The target is a CheW-like domain-containing protein from a Gammaproteobacteria bacterium; domains of this family are best known from bacterial chemotaxis signalling. The binder is a 77-residue minibinder. Every structure here is a computer model, and the reported gains, losses and neutral results are computational estimates too.

Target sequence: MNNQSENWLNPEDALSRFATPQLDAFDNDTSLHTEETQLYGFSIGHIGFLIAQNTFSEIVKNVSIYPVPNTKNWMRGLINLRGNLVPVYDLSLLLGYSKEKTRDTNLLILGKDSISVGILINRLPKHCNIAEWDIISDIPEHLSSLEAYVIKAYSSDEKIWLELNHSEYFKSIKEQIAL

Starting binder: NRKITKKDARELAEAVRNMIERMKRDEGANPEQLRVLERALDVLERAEKKDDDDDDDDDNEKVYYALRQIILLLFKN

This is the structural model for those sequences.
Amino acid sequence: MNNQSENWLNPEDALSRFATPQLDAFDNDTSLHTEETQLYGFSIGHIGFLIAQNTFSEIVKNVSIYPVPNTKNWMRGLINLRGNLVPVYDLSLLLGYSKEKTRDTNLLILGKDSISVGILINRLPKHCNIAEWDIISDIPEHLSSLEAYVIKAYSSDEKIWLELNHSEYFKSIKEQIAL
Amino acid sequence: NRKITKKDARELAEAVRNMIERMKRDEGANPEQLRVLERALDVLERAEKKDDDDDDDDDNEKVYYALRQIILLLFKN
């Protein structure tokens, strides 16, 4: 059965799709086998990013981004997300990639409440089964600024996937936000 | 820069109030960070009320300066 190839859910259901699975009161067998091989990922340019296990994530729609003057072009501004001001970054620009078409931009929130960050992405996150992916230690030179914050790196079919400690990475660049 | 409307100022002020409340609750709040947030709140509350008879250019600039200070302080070291 093909569910129309488009399976976007309402906000509550979409939220559960991006979180690491959390089993209710279930005890001993299943969580070990599913948690380590099932992650959500998104792409920035030709690089994949995996959302780290136990990181809350959601897609947000219909919010105004308040641009802030005298900041780098990759600092897109602030949003009001349910009473929290959340900074929004253009990770593609941060990494030095060419700006892609912005018509289909989505806002991915990583983290919860006061420690959230927003990342502009063009395509929605996808479910990744990483069980057969090769773990790698070599990070391309143009991504050296991320290297200290990479938890694990993988290769799958000529694409590099990075599991990033996003909160530490974005803390490290805060002093660079000002022009 | 885009104009900050009265509705924008209200929404931003509410968010800043929530940030201040959370900081006070979670102990270890940095007094300097709280001062910055409280100053930003004052600016936003003034902008919320100023559509009666005022020049928006000066208020708009103050709001964006406040938001910039918030961005610089959002992440703990």

The site on the target combined a loop (I65 to T71), strand residues L78, N80, L85, P87 and V117, and a helical edge with K171, K174 and I177. Much of it was greasy, with polar spots at Y66, N80 and N84. The binder met it with helix 1, helix 3 and its C-terminal tail. Each step below was compared with the current lead, at first the starting binder.

## Step 1: Y64F and N77S

With Y to F at position 64 and N to S at position 77, the hold of the binder on the target was predicted to be unchanged, so the current lead stayed as it was. On helix 3, Y64 had packed against the target's P67 and P69; F64 kept only P69. In the tail, N77 had grazed K174, and S77 grazed I115 instead. Y64 had no modelled hydrogen bond to lose, which may be why removing its hydroxyl cost little.

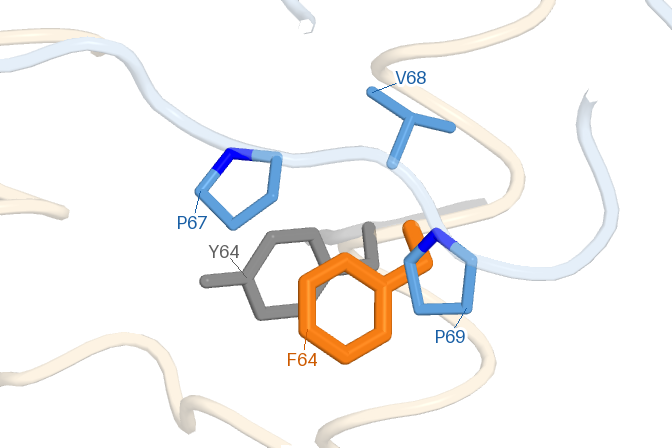
Close-up of Y to F at position 64, with the old side chain gray, the new one orange and target residues P67, V68 and P69 blue. Here and below, any dashes link polar atoms that lie close in one sampled model; the text follows the consensus of the predictions, so the two can differ.

## Step 2: E11D and R68L

Under E to D at position 11 and R to L at position 68, affinity for the target was predicted to go up, and both substitutions entered the current lead. On helix 1, E11 had only grazed the target's Y66 and N80; D11 packed against both and hydrogen-bonded to them. On helix 3, R68 had packed on V68 and N70, while L68 lightly touched V68 and T71. The shorter acid probably suited the polar pair better, though the two effects were not separated.

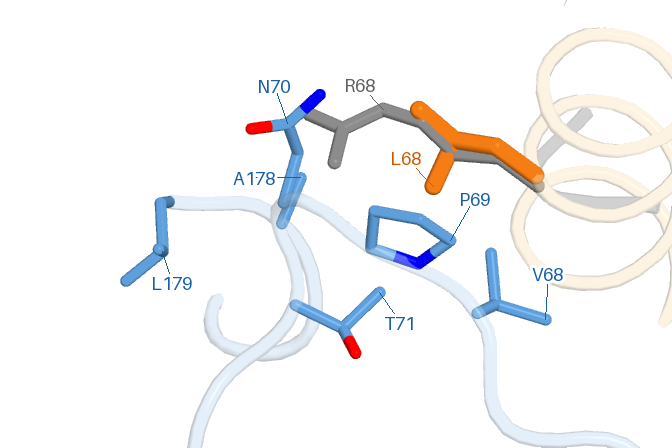
Close-up of R to L at position 68, with target residues V68, P69, N70, T71, A178 and L179.

## Step 3: A15L and I71V

Annotation for the binder: A to L at position 15 with I to V at position 71 was predicted to make it bind the target much worse. The current lead was kept. L15, on helix 1, still packed on the target's N80, G83 and L85, as A15 had. On helix 3, V71 kept M75, L78 and I177 but lost V68. D11 also lost its hydrogen bond to Y66. The added bulk at position 15 may have crowded the interface.

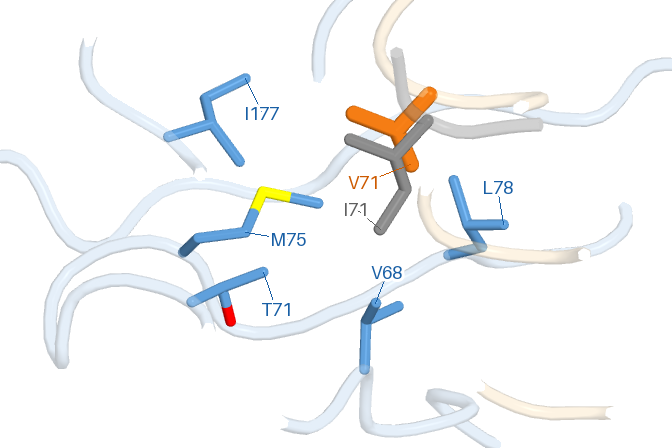
Close-up of I to V at position 71, with target residues V68, T71, M75, L78 and I177.

## Step 4: N1D and I70G

N to D at position 1 and I to G at position 70: a far worse binder, by prediction, and the current lead stood. At the N-terminus, N1 had packed on the target's P69, which D1 only grazed. On helix 3, I70 had packed on L85; G70 touched nothing, and the binder shifted. Glycine has no side chain to fill that greasy contact, a likely part of the loss.

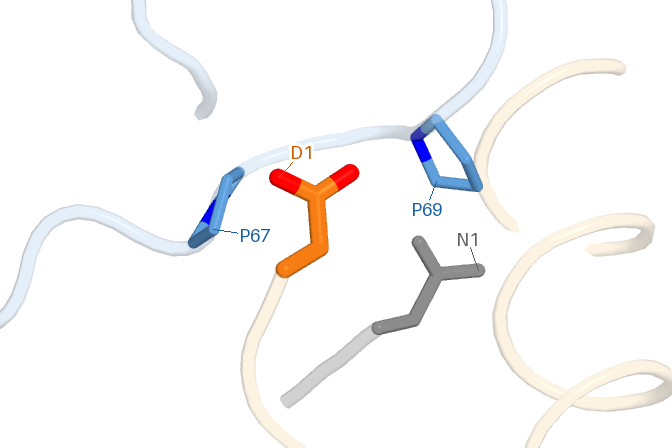
Close-up of N to D at position 1, with target residues P67 and P69.

## Step 5: D8E and Y64M

With D to E at position 8 and Y to M at position 64, the hold of the binder on the target was predicted to loosen, and neither substitution was kept. E8, on helix 1, packed on the target's Y66 just as D8 had. On helix 3, Y64 had covered V68 and P69; M64 covered only P69. Further along, L74 lost P87, and F75 lost V117 and F170. The contacts do not show which substitution caused those distant losses.

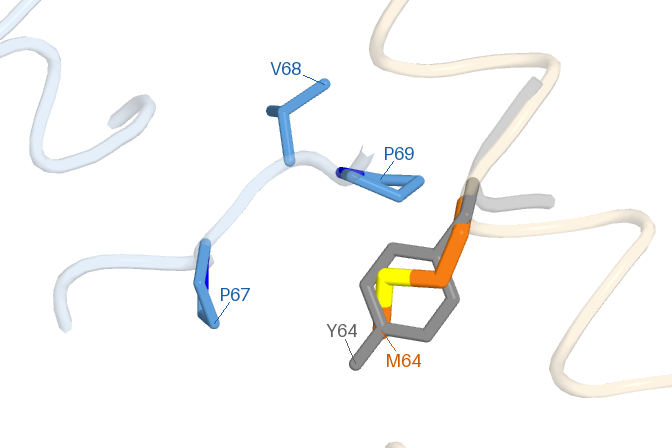
Close-up of Y to M at position 64, with target residues P67, V68 and P69.

## Step 6: E14D and L67E

Under E to D at position 14 and L to E at position 67, affinity for the target was predicted to go down sharply, so the current lead did not change. E14, on helix 1, had merely grazed the target's N80, and D14 lost even that. On helix 3, L67 had packed on V68 and L78; E67 made no steady contact, and the binder shifted. A negative charge is a poor replacement for leucine on such a greasy patch, which probably contributed.

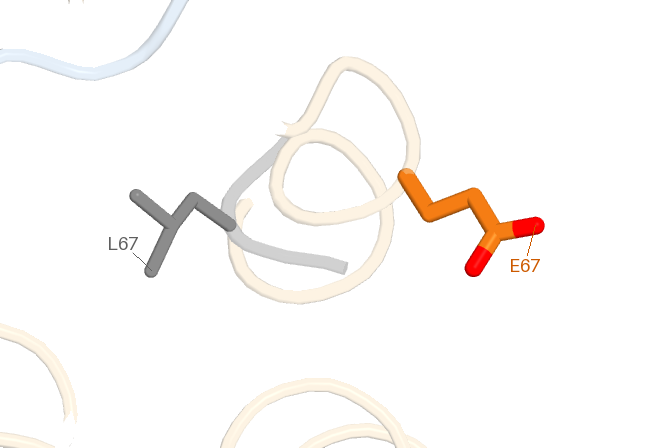
Close-up of L to E at position 67, with the old binder laid onto the new pose; no target residue is close enough to be drawn.

## Step 7: D11I and M19V

Annotation for the binder: D to I at position 11 with M to V at position 19 was predicted to make it bind the target much worse. The current lead was retained. Both positions are on helix 1. I11 still packed on the target's Y66 and kept a backbone hydrogen bond to N80, but the side-chain hydrogen bonds of D11 were gone. M19 had packed on L85, which V19 only brushed. Isoleucine's side chain cannot hydrogen-bond, a plausible part of the cost.

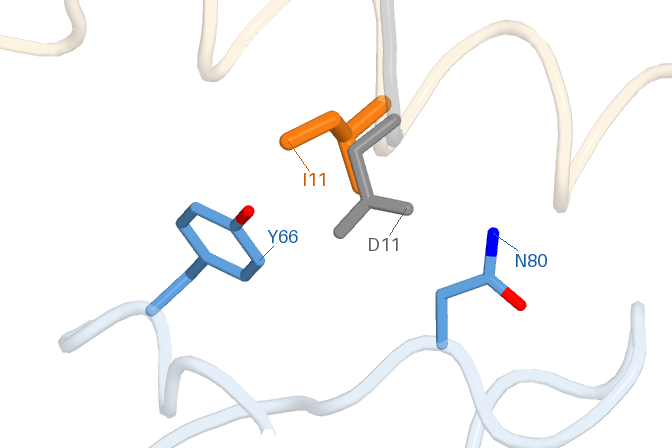
Close-up of D to I at position 11, with target residues Y66 and N80.

## Step 8: A15Y and R22H

A to Y at position 15 and R to H at position 22: a worse binder, by prediction, and the current lead held. On helix 1, A15 had sat against the target's N80, G83 and L85. Y15 instead packed across Y66 to P69 and L78, and its side chain hydrogen-bonded to the backbone of Y66. R22 had hydrogen-bonded to N84 and the backbone of G83; H22 turned to Y66 and N80. The large tyrosine may not have fitted alanine's place, since the whole pose differed.

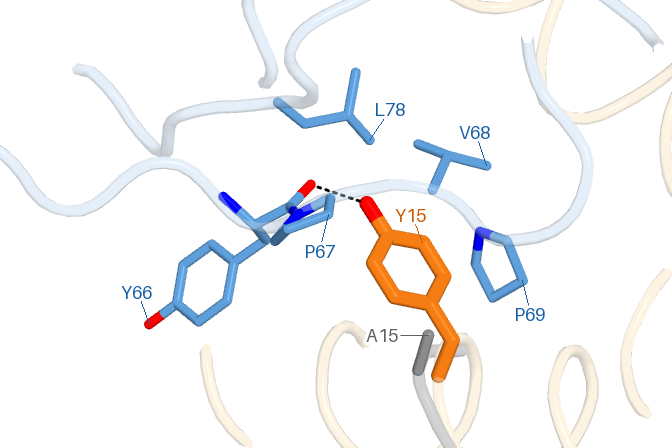
Close-up of A to Y at position 15, with the old binder laid onto the new pose and target residues Y66, P67, V68, P69 and L78.

## Step 9: L67I and I70K

With L to I at position 67 and I to K at position 70, the hold of the binder on the target was predicted to loosen; the current lead was unchanged. Both sit on helix 3. L67 had packed on the target's V68 and L78, and I70 on L85, but neither replacement made steady contact. The binder shifted, bringing I71 onto L85 and L72 onto V68. Lysine's charge probably suited the greasy L85 poorly; the contacts do not isolate the effect of isoleucine.

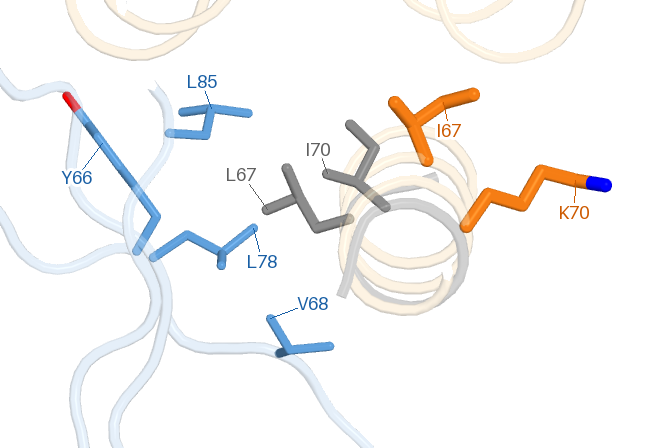
Close-up of L to I at position 67 and I to K at position 70, with target residues Y66, V68, L78 and L85.

## Step 10: N1K and E14P

Under N to K at position 1 and E to P at position 14, affinity for the target was predicted to go down, and the current lead stayed in place. K1 lost the contact N1 had made with the target's P69, and P14 lost E14's light touch on N80. Elsewhere on helix 1, D11 no longer packed on N80, and R22 lost its hydrogen bond to the backbone of G83. Proline tends to disrupt helices, which could explain these changes.

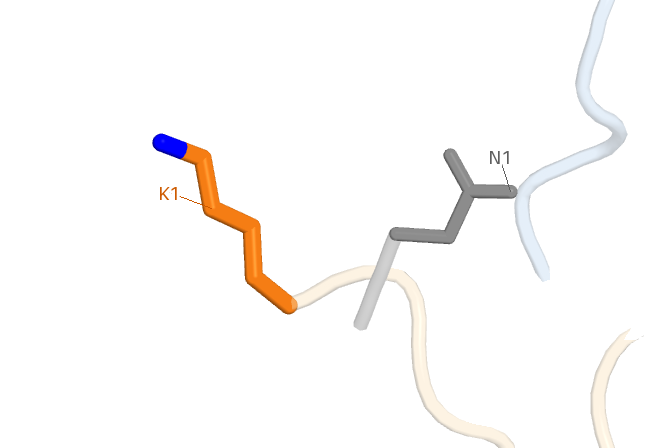
Close-up of N to K at position 1, with the old binder laid onto the new pose; no target residue is close enough to be drawn.

## Step 11: L12K and N18T

Annotation for the binder: L to K at position 12 with N to T at position 18 was predicted to make it bind the target much worse. The current lead was not replaced. On helix 1, L12 had packed on the target's Y66 and N18 on G83. The model gave no reliable placement for the variant, so its new contacts cannot be read. Exchanging greasy leucine for charged lysine is a plausible contributor.

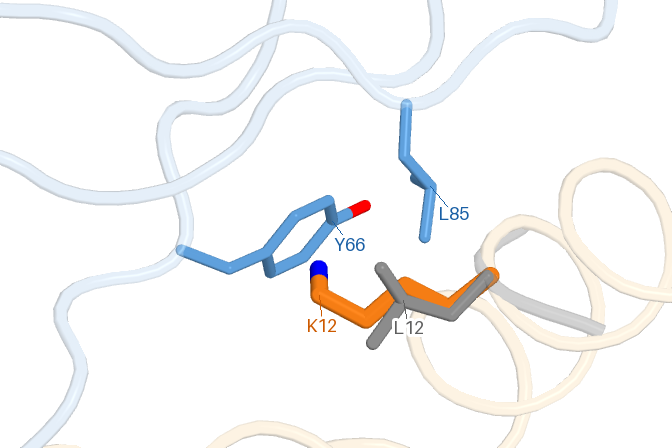
Close-up of L to K at position 12, with the variant laid onto the earlier design's pose and target residues Y66 and L85.

## Step 12: L12K and N77Y

L to K at position 12 and N to Y at position 77: a far worse binder, by prediction, leaving the current lead as before. L12 had packed on the target's Y66, while N77, in the tail, had only grazed K171 and K174. Again the variant could not be placed reliably. L12K was common to this step and the last, so it is the likelier culprit, though it was never tried alone.

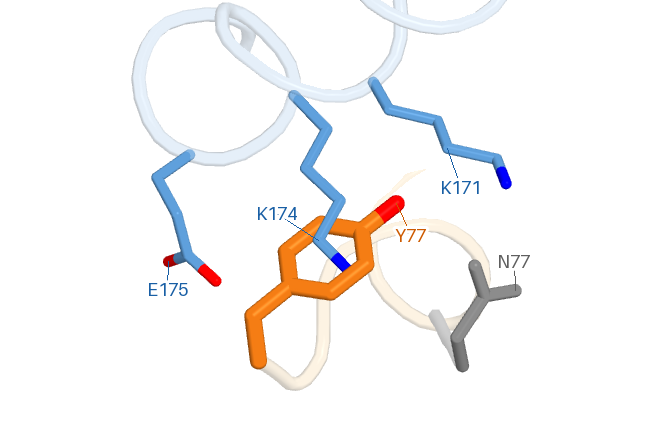
Close-up of N to Y at position 77, with the variant laid onto the earlier design's pose and target residues K171, K174 and E175.

## Step 13: R22D and L74Y

With R to D at position 22 and L to Y at position 74, the hold of the binder on the target was predicted to loosen greatly, and the current lead was kept. On helix 1, R22 had hydrogen-bonded to the target's N84 and the backbone of G83; D22 bonded to N80 instead. On helix 3, L74 had packed on P87, but Y74 made no steady contact. The binder shifted, and D11 lost its hydrogen bond to Y66. Aspartate is much shorter than arginine, which may be why N84 was lost.

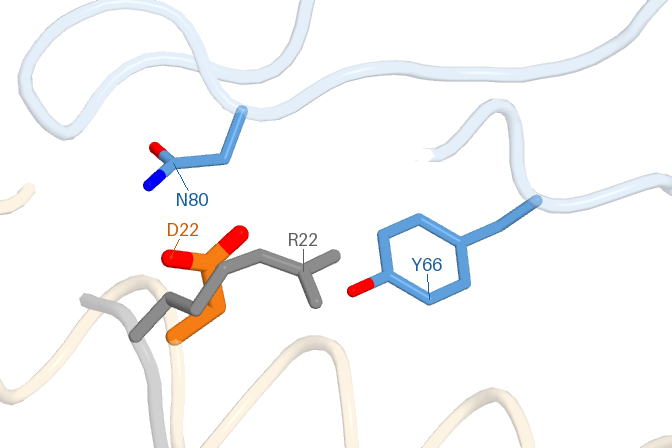
Close-up of R to D at position 22, with the old binder laid onto the new pose and target residues Y66 and N80.

## Step 14: Y64M and L74R

Under Y to M at position 64 and L to R at position 74, affinity for the target was predicted to go up, and both substitutions joined the current lead. On helix 3, Y64 had packed on the target's V68 and P69; M64 packed on Y66, V68 and L78. L74 had packed on P87, whereas R74 only grazed S114 and I115. The binder shifted, moving L67 onto L85 and L68 onto M75. Methionine, flexible and greasy, probably suited V68 and L78 in this pose, unlike in step 5, where it reached only P69.

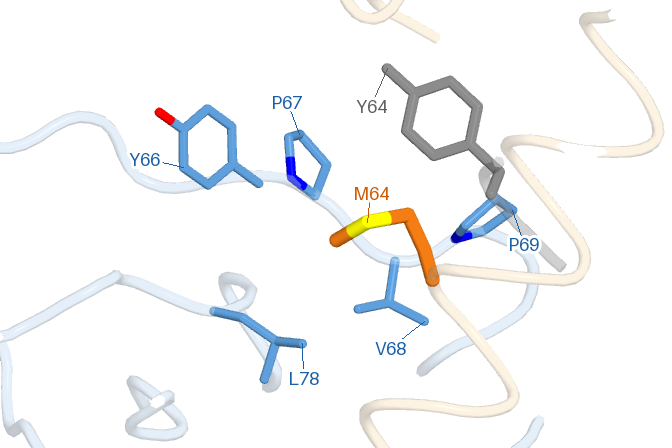
Close-up of Y to M at position 64, with target residues Y66, P67, V68, P69 and L78.

## Step 15: Y65D and F75Y

Annotation for the binder: Y to D at position 65 with F to Y at position 75 was predicted to make it bind the target much worse. Neither was carried forward. On helix 3, Y65 had packed on the target's V68, and D65 touched nothing. In the tail, F75 had packed on P87, I115, S116 and V117; Y75 moved to K171 and K174. Placing a charge where an aromatic ring had covered V68 probably hurt.

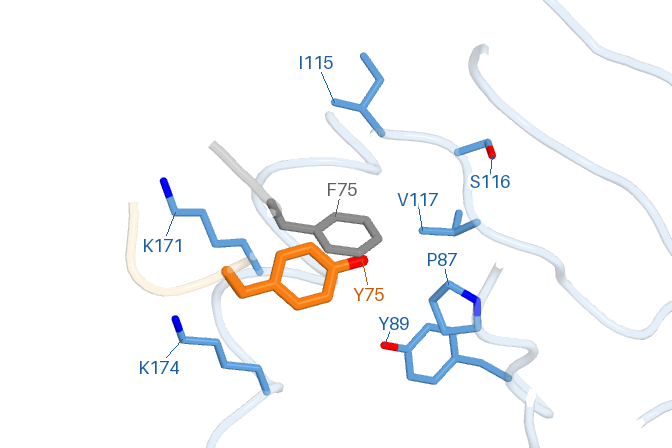
Close-up of F to Y at position 75, with target residues P87, Y89, I115, S116, V117, K171 and K174.

## The best design

The overall best was the lead from step 14, carrying E11D, R68L, Y64M and L74R. It was predicted to bind far better than the starting binder.

Final binder: NRKITKKDARDLAEAVRNMIERMKRDEGANPEQLRVLERALDVLERAEKKDDDDDDDDDNEKVMYALLQIILLRFKN

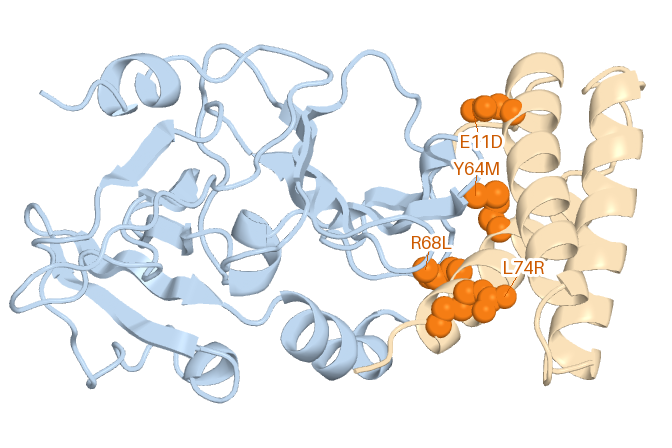
The whole final complex, with the target pale blue, the binder pale orange and the side chains that differ from the start shown as orange spheres.

## What this target wants from a binder

Substitutions were always paired, so these lessons are what the predictions favor, not isolated effects.

The interface rests on a greasy face of helix 3. Positions 67, 70 and 71 favor large greasy side chains against the target's V68, L78 and L85: leucine at 67, and isoleucine at 70 and 71. Every replacement tried there came with a loss. Leucine at 68 and tyrosine at 65 fit the same pattern. Position 64 is more tolerant: phenylalanine was neutral, and methionine's result depended on its partner and the pose.

On helix 1, position 12 wants a greasy residue against Y66, position 11 an aspartate for Y66 and N80, and position 15 something as small as alanine. Arginine at 22 suits N84 and was better than histidine or aspartate in the pairs tried. In the tail, phenylalanine at 75 covers P87 and V117. Position 74 is unsettled: tyrosine came with a loss, arginine with a gain.

Best avoided are charges on the greasy face at 67 and 70, lysine at 12, bulk at 15, and glycine or proline within the contacting helices.